Substitutions in a nanobody against a Campylobacterales monooxygenase

The target is an antibiotic biosynthesis monooxygenase from Campylobacterales, or possibly one domain of it: MEITKKVVFIAKDDCVQELKDLLITMVAASRAEAGCSLYNIYQLTEKPTEFTVLETWENADFLKAHGQSDHYNHYKANFEQYTADKYKDDMTILA

The starting binder is a nanobody (VHH): DVQLVESGGGLVQPGGSLRLSCAASESIAGIELLAWYRQGPGEQRELVAVITRSDVKYYADSVKGRFTISRDNAKNMVYLLMSNLRPEDTAVYYCNRDGEPPWGQGTQVTVSS

Modelled complex:
């Protein structure tokens, strides 16, 4: 069963560019993974400290493999220094 | 639509060096993500290197320390400098802006004695 997630990041005021760069490097690597059918990052136009990642994985095994990847480990080791807050939601694609 | 054309591939011996070039059809200065990928015989396309608009770089572990991605916004070029090449680096190399179609024809790199 496909898994769709929204992950919202709120950057620390002084770290907007650093968080942006970190998240952007995830896009190229994640899209190359088997089972990744969507991986997009958005920055809110009127709240530039806020980023949204939308990602869809073909099944839970591919999502698990993503969480074990080198690029995920790199992101995981670095994002907290730039991030004031983070939320995630599971979603169902309707159309 | 930005078109990206790869060049600079060839046959090199193990331990050799090669610089790949990617010519863009229009300005790359505002592009947030530029990357090199490669696809070896019978393999899936894999990420090699990423460069962001602010010149932050990320490399696959298999090439870290040996490859350098760079860009020249004035010339609308992206480069991949490959050093200490190994037979396992043999692949078609692709330049792409975000890992999505369309893909160019790529440039073949062959590392063989």
């Amino acid at each position: 069963m496909e898994i769709t997630k929204k992950v919202v990041f709120i950057a620390k005021d002084d770290c907007v560019q650093e968080l942006k760069d970190l998240l952007i490097t995830m896009v190229a690597a994640s899209r190359a993974e088997a089972g990744c059918s969507l991986y997009n990052i958005y920055q809110l136009t009127e709240k530039p400290t806020e980023f949204t990642v939308l990602e869809t994985w073909e099944n839970a095994d591919f999502l698990k493999a993503h969480g074990q990847s080198d690029h995920y480990n790199h992101y995981k080791a670095n994002f907290e220094q730039y991030t004031a807050d983070k939320y995630k939601d599971d979603m169902t694609i309707l159309a | 639509d930005v078109q990206l054309v790869e060049s600079g591939g060839g046959l090199v011996q193990p331990g050799g060096s090669l610089r790949l070039s990617c010519a863009a059809s229009e300005s790359i200065a505002g592009i947030e993500l530029l990357a090199w990928y490669r696809q070896g015989p019978g393999e899936q396309r894999e990420l090699v290197a990423v460069i962001t608009r602010s010149d932050v770089k990320y490399y696959a572990d298999s090439v870290k320390g040996r490859f350098t991605i760079s860009r020249d916004n004035a010339k609308n070029m992206v480069y991949l400098l490959m050093s200490n090449l190994r037979p396992e680096d043999t692949a078609v190399y692709y330049c792409n802006r975000d890992g999505e179609p369309p893909w160019g024809q790529g440039t073949q790199v062959t590392v063989s004695s």

The site is mostly helical, spanning target residues Gln17 to Ala34 together with Asp70, His71 and His74. The binder's CDR1 lies against target Lys20, Ile24, Val27 and Ala28, its CDR2 against target Asp21, Ile24, Thr25 and the histidines, and its CDR3 against target Arg31. Framework residues also take part, with binder Tyr37 and Leu47 covering target Ala28, Ala29 and Ala32.

Every structure and binding outcome here comes from calculation, not measurement. Numbering is sequential along each chain and follows no antibody scheme. All substitutions are in the binder, and each variant is made from and compared with the baseline, the best design so far.

Variant 1. What does Thr52→Ile in CDR2 do? Prediction: Computed binding goes down. Threonine rests against target Asp21 and Ile24 and hydrogen-bonds to the aspartate. Isoleucine keeps the packing but has no hydroxyl for the bond, and binder Val50 also loses touch with target Thr25. The carboxylate probably prefers a polar neighbour.

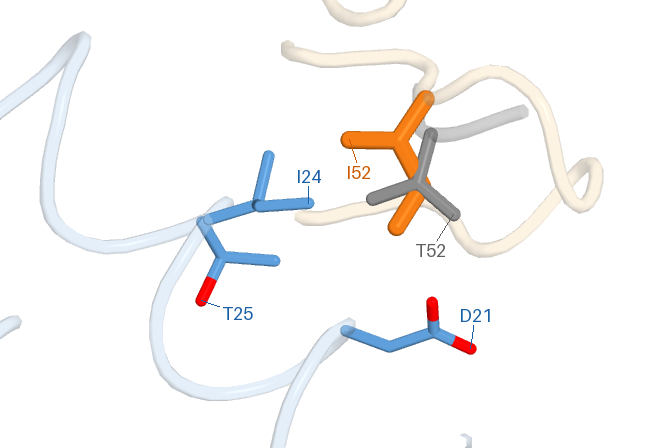
Thr52→Ile is shown with the old side chain gray, the new one orange, and target Asp21, Ile24 and Thr25 blue. In every panel, a dashed line is a polar contact in that particular model; the text counts only contacts that most of the models share.

Variant 2. How does Leu33→Ile in CDR1 fare? Prediction: Computed binding is about the same, so the baseline stays. Leucine covers the nonpolar patch of target Ile24, Val27 and Ala28. Its isomer gives up Ala28, while binder Asp98 gains packing against target Arg31. The patch seems to accept either shape.

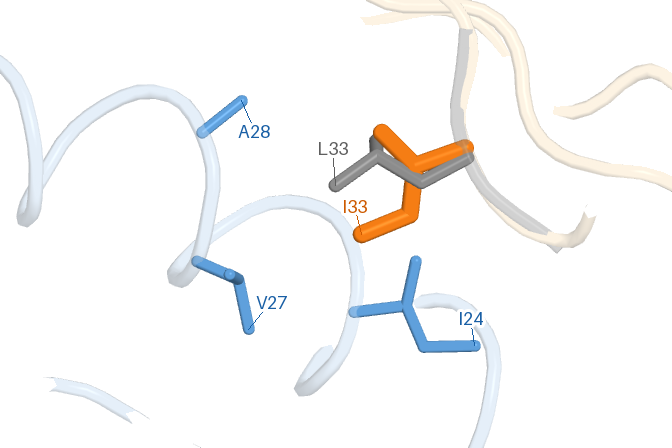
Leu33→Ile is shown beside target Ile24, Val27 and Ala28.

Variant 3. What follows from Arg53→Ser in CDR2? Prediction: The substitution is disfavored by the calculation. It removes a long, positively charged side chain, but neither arginine nor serine makes a lasting contact with the target, so the contacts do not explain the result.

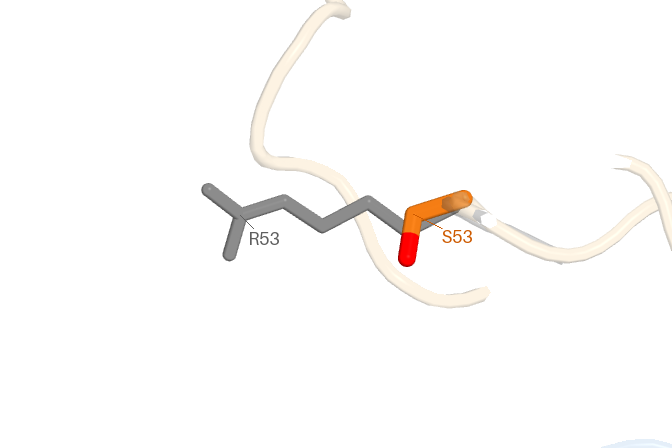
Arg53→Ser is shown with no target residue near enough to draw.

Variant 4. What is the effect of Tyr58→Gly in CDR2? Prediction: There is a large predicted loss. Tyrosine lies against target Thr25, His71 and His74 and hydrogen-bonds to the His71 backbone. Glycine keeps none of this, and binder Leu33 also parts from target Val27. The ring probably matters because it bridges two helical stretches of the site.

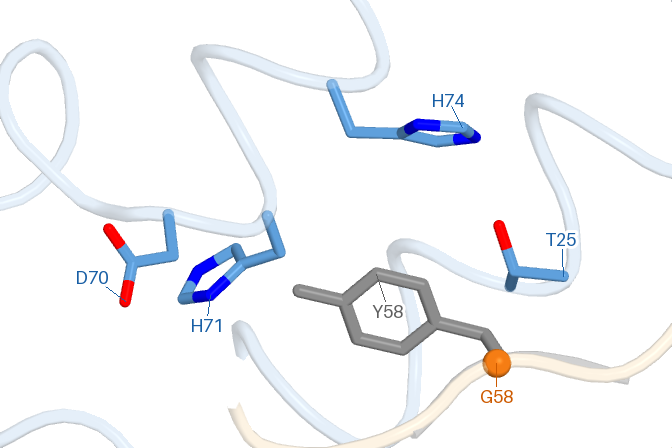
Tyr58→Gly appears with target Thr25, Asp70, His71 and His74.

Variant 5. What happens when Leu33→Ile joins Gly99→Ala in CDR3? Prediction: The variant is roughly level with the baseline in silico and is not kept. Ile33 holds target Ile24 and Ala28 but lets go of Val27. Ala99 settles against target Arg31, which glycine only grazes. These small changes may offset each other, or each may count for little here.

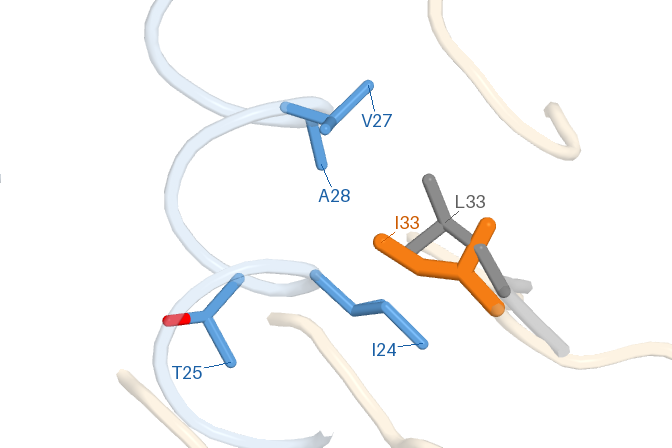
Leu33→Ile appears with target Ile24, Thr25, Val27 and Ala28.

Variant 6. How do Gly99→Val and Glu100→Tyr fare together in CDR3? Prediction: Computed binding hardly moves, and neither is kept. Valine adds packing against target Arg31. Tyrosine stays against that arginine but trades glutamate's salt bridge for a hydrogen bond to the backbone of target Tyr39, while binder Val50 reaches target Ala28. The salt bridge appears replaceable.

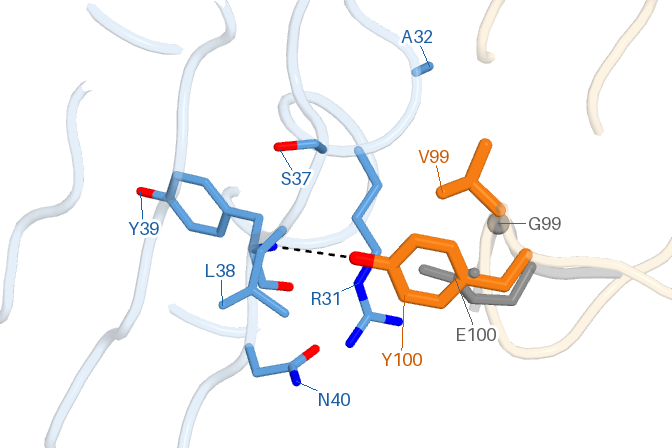
Gly99→Val and Glu100→Tyr are drawn with target residues including Arg31, Ala32 and Tyr39.

Variant 7. What comes of Val50→His with Val56→Arg in CDR2? Prediction: The pair is predicted to impair binding severely. In the baseline, Val50 touches target Thr25 and Val56 touches target Asp21. The variant cannot be placed reliably on the target, so its contacts are unknown. Larger polar side chains may crowd the helix, but neither substitution can be blamed individually.

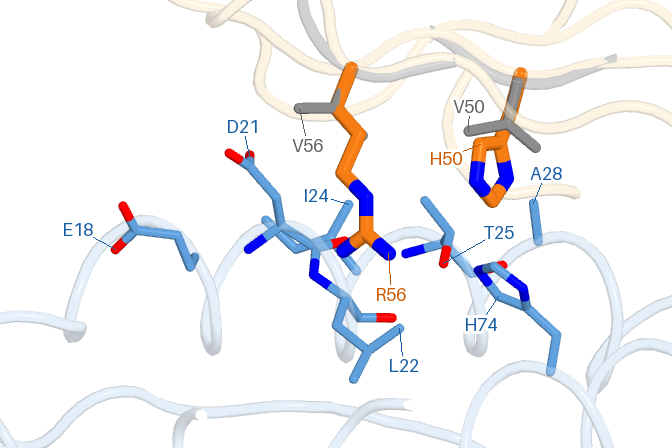
Val50→His and Val56→Arg are laid onto the baseline's pose near target Asp21, Ile24, Thr25 and Ala28.

Variant 8. What if Tyr58→Gly is combined with Asp98→Leu in CDR3? Prediction: Computed binding goes down sharply. The pair removes the ring that meets target Thr25, His71 and His74 and the carboxylate that pairs with target Arg31, and no dependable arrangement of the complex emerges. Gly58 alone already brings a large predicted loss, so this says little about Leu98.

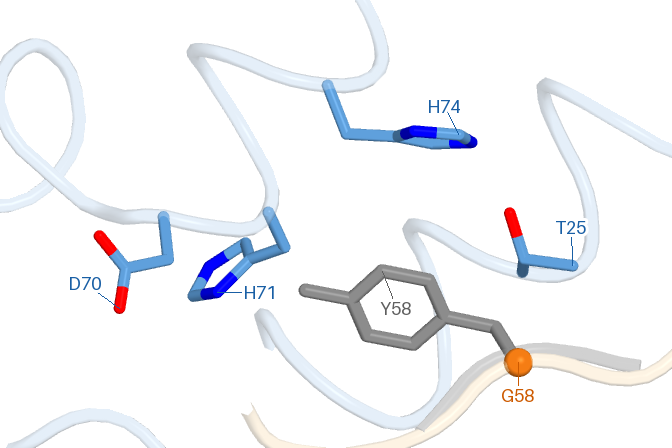
Tyr58→Gly is laid onto the baseline's pose beside target Thr25, Asp70, His71 and His74.

Variant 9. How does the design respond to Glu32→Asn in CDR1 with Asp98→Ser? Prediction: It underperforms in silico by a wide margin. Glu32 forms a salt bridge with target Lys20 and leans on target Ile24, while Asp98 pairs with target Arg31. The neutral replacements cannot form salt bridges, and the variant's position on the target is uncertain. This pair does not separate their effects.

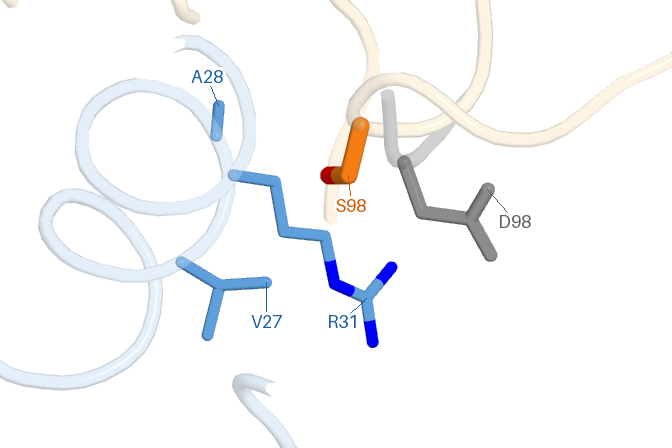
Asp98→Ser is overlaid on the baseline's pose with target Val27, Ala28 and Arg31.

Variant 10. What does Glu32→Pro do? Prediction: It is strongly disfavored by the calculation, which finds no trustworthy binding geometry. Proline has no charge to offer target Lys20, and its ring restricts the backbone. The missing salt bridge, a distorted CDR1 or both could be responsible.

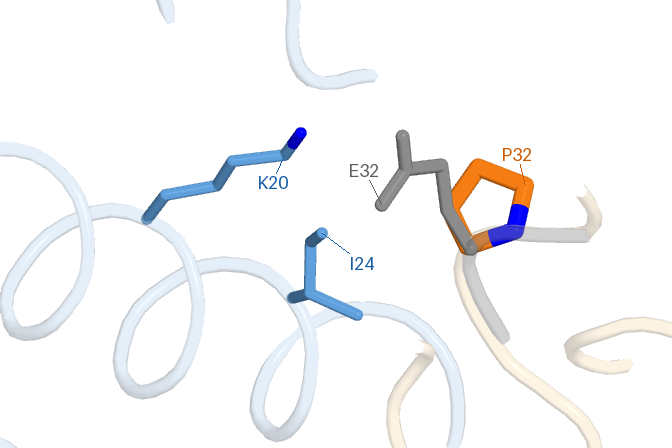
Glu32→Pro is overlaid on the baseline's pose with target Lys20 and Ile24.

Variant 11. What results from Leu33→Ile with Asp98→Gly? Prediction: Computed binding goes up, and both substitutions enter the baseline. Ile33 holds target Ile24 and Val27 but leaves Ala28, which binder Val50 now touches. Gly98 loses the salt bridge to target Arg31 yet keeps its backbone hydrogen bond to that residue. Since Ile33 alone changes little, Gly98 appears to make the difference, at least alongside Ile33, perhaps by letting CDR3 settle with less strain.

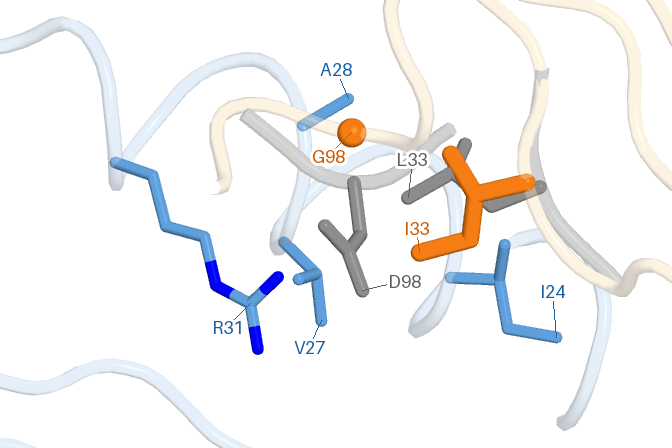
Leu33→Ile and Asp98→Gly are shown with target Ile24, Val27, Ala28 and Arg31.

Variant 12. How do Ile33→Val and Gly98→Phe compare with this baseline? Prediction: They bring a predicted loss. The shorter valine keeps target Ile24 but misses Val27, and phenylalanine adds nothing to the backbone bond with target Arg31. Binder Val50 also loses target Ala28, and binder Thr52 loses target Ile24. Looser packing along the helix is a plausible cause, though either substitution could produce it.

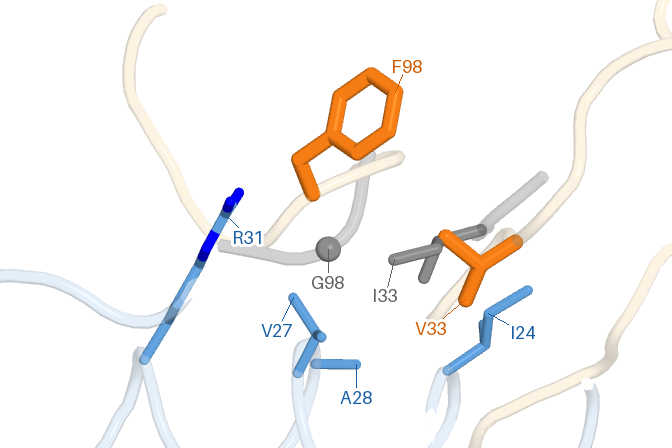
Ile33→Val and Gly98→Phe are shown with target Ile24, Val27, Ala28 and Arg31.

Variant 13. What happens with Tyr58→Arg and Gly98→Arg? Prediction: Computed binding falls steeply, and the modelled complex is too uncertain for contacts to be read. Arg58 replaces the ring that lies against target Thr25, His71 and His74, while Arg98 puts a positive charge where the backbone bonds to target Arg31. Lost packing and charge repulsion may both contribute.

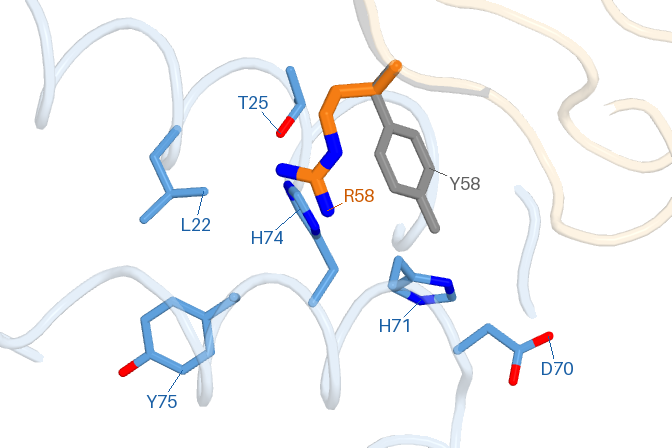
Tyr58→Arg is laid onto the baseline's pose among target residues including Thr25, His71 and His74.

Variant 14. What is the effect of Gly99→Arg? Prediction: The variant underperforms in silico. Like glycine, arginine only brushes target Arg31. Elsewhere, the binder's framework Gln44 loses the contacts it has in the baseline, a hydrogen bond to the backbone of target Ala32 and packing against target Ala34. A bulky positive group near the target's arginine may shift the binder.

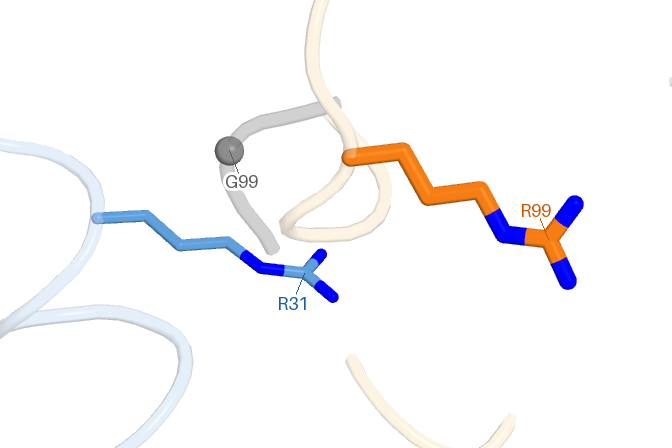
Gly99→Arg appears beside target Arg31, with the old binder laid onto the new pose.

Variant 15. How does Glu32→Lys fare? Prediction: The predicted loss is large. Lysine keeps neither the salt bridge to target Lys20 nor the contact with target Ile24. Binder Gln44 separates from target Ala32 and Ala34, and target Ala28 loses binder Val50 while gaining packing from binder Tyr37. Together with the asparagine and proline variants, this suggests that position 32 needs a negative charge facing the target's lysine.

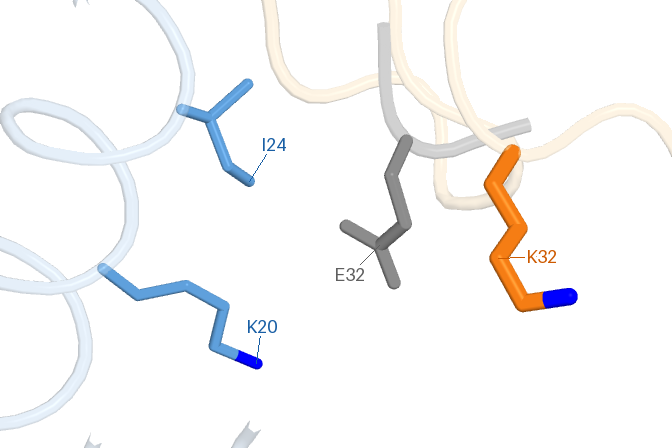
Glu32→Lys is drawn with target Lys20 and Ile24.

Variant 16. What follows from Tyr58→Leu? Prediction: It is predicted to impair binding. Leucine still meets target Thr25 and His74, but the packing and backbone hydrogen bond at target His71 disappear. The predicted loss is milder than glycine's on the earlier baseline, suggesting that nonpolar bulk does part of tyrosine's job.

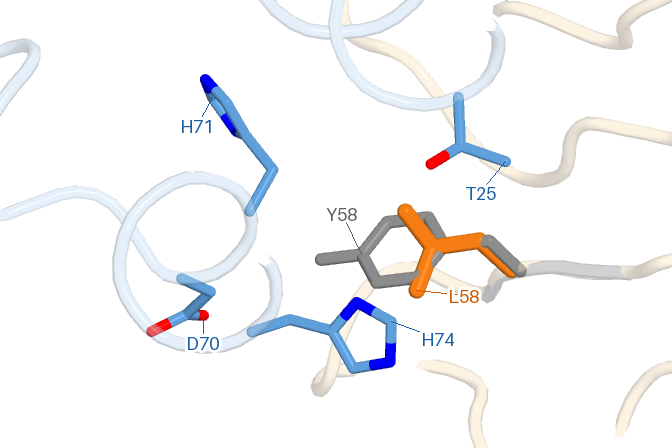
Tyr58→Leu is drawn with target Thr25, Asp70, His71 and His74.

Variant 17. What comes of Ile33→Tyr with Tyr58→Asn? Prediction: The pair is heavily disfavored by the calculation. Tyr33 keeps target Ile24 and Val27 and adds Ala28, but Asn58 retains only target Thr25, and binder Gln44 loses its bond to target Ala32. Leaving the target's histidines uncovered would fit the other results at position 58, although a cost from Tyr33 cannot be excluded.

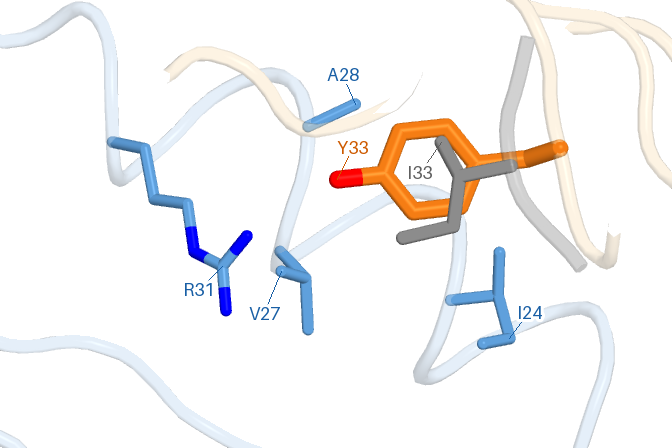
Ile33→Tyr appears with target Ile24, Val27, Ala28 and Arg31.

Variant 18. What does Glu100→Leu do? Prediction: It is predicted to improve binding and joins the baseline. Leucine gives up the salt bridge to target Arg31 while still lying against that residue. Arginine offers a hydrocarbon stem and a flat face as well as a charge, and leucine may cover them without the cost of stripping water from a carboxylate. The level result for Tyr100 with Val99 also suggests that this charge is dispensable.

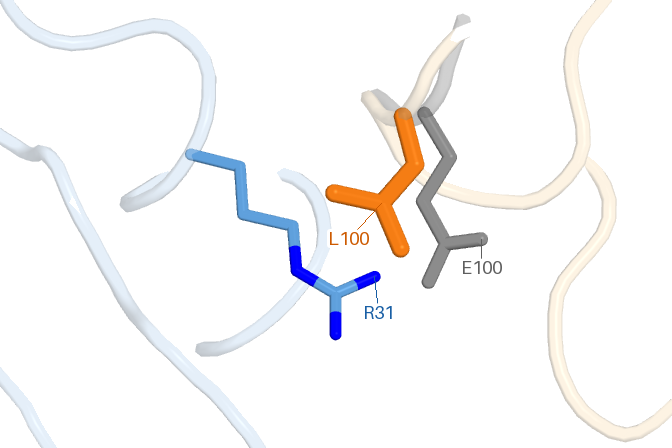
Glu100→Leu is shown beside target Arg31.

Variant 19. How does Gly99→Ala fare on this baseline? Prediction: The variant outperforms the baseline in silico and replaces it. Alanine's methyl group turns a glancing contact with target Arg31 into steady packing. Neither Ala99 in variant 5 nor Val99 in variant 6 comes with a predicted gain, so the value of this packing may depend on its neighbours, now Gly98 and Leu100.

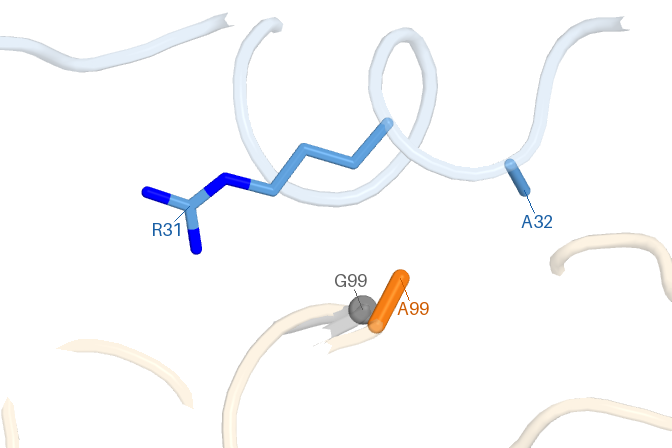
Gly99→Ala is shown beside target Arg31 and Ala32.

The best design carries Leu33→Ile, Asp98→Gly, Gly99→Ala and Glu100→Leu. Its interface is modelled with confidence, and its predicted gain over the start is large. Its sequence is: DVQLVESGGGLVQPGGSLRLSCAASESIAGIEILAWYRQGPGEQRELVAVITRSDVKYYADSVKGRFTISRDNAKNMVYLLMSNLRPEDTAVYYCNRGALPPWGQGTQVTVSS

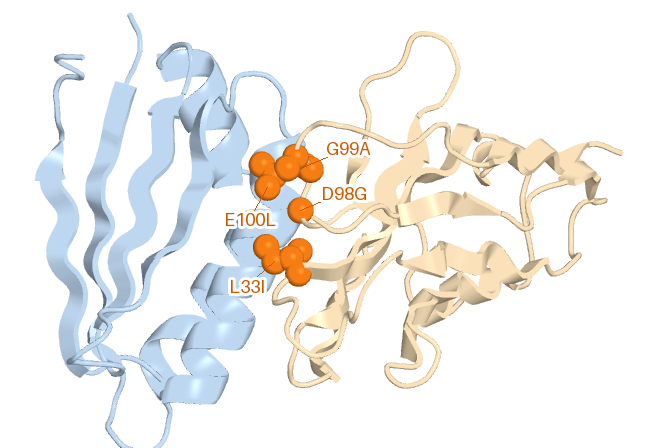
The whole final complex shows the target in pale blue and the binder in pale orange, with side chains that differ from the start as orange spheres.

Against this target, the predictions favor a binder anchored by Glu32, whose negative charge meets target Lys20, and Tyr58, whose aromatic ring spans target Thr25, His71 and His74. Around target Asp21, the best design keeps the hydrogen-bonding hydroxyls of Thr52 and Ser54, of which only Thr52 is tested. Leucine or isoleucine at binder position 33 suits target Ile24 and Val27, and the compact Val50 and Val56 lie along the same helix. Framework Tyr37, Gln44 and Leu47 cover the target's alanines, though no variant tests them.

At target Arg31, the predictions favor a backbone hydrogen bond from Gly98 and nonpolar packing from Ala99 and Leu100 over the original salt bridges. They disfavor proline or lysine at binder position 32, loss of the ring at 58, isoleucine at 52, arginine at 99, and bulky polar residues at 50 and 56 together. They also favor Arg53 over serine, for a reason the contacts do not reveal.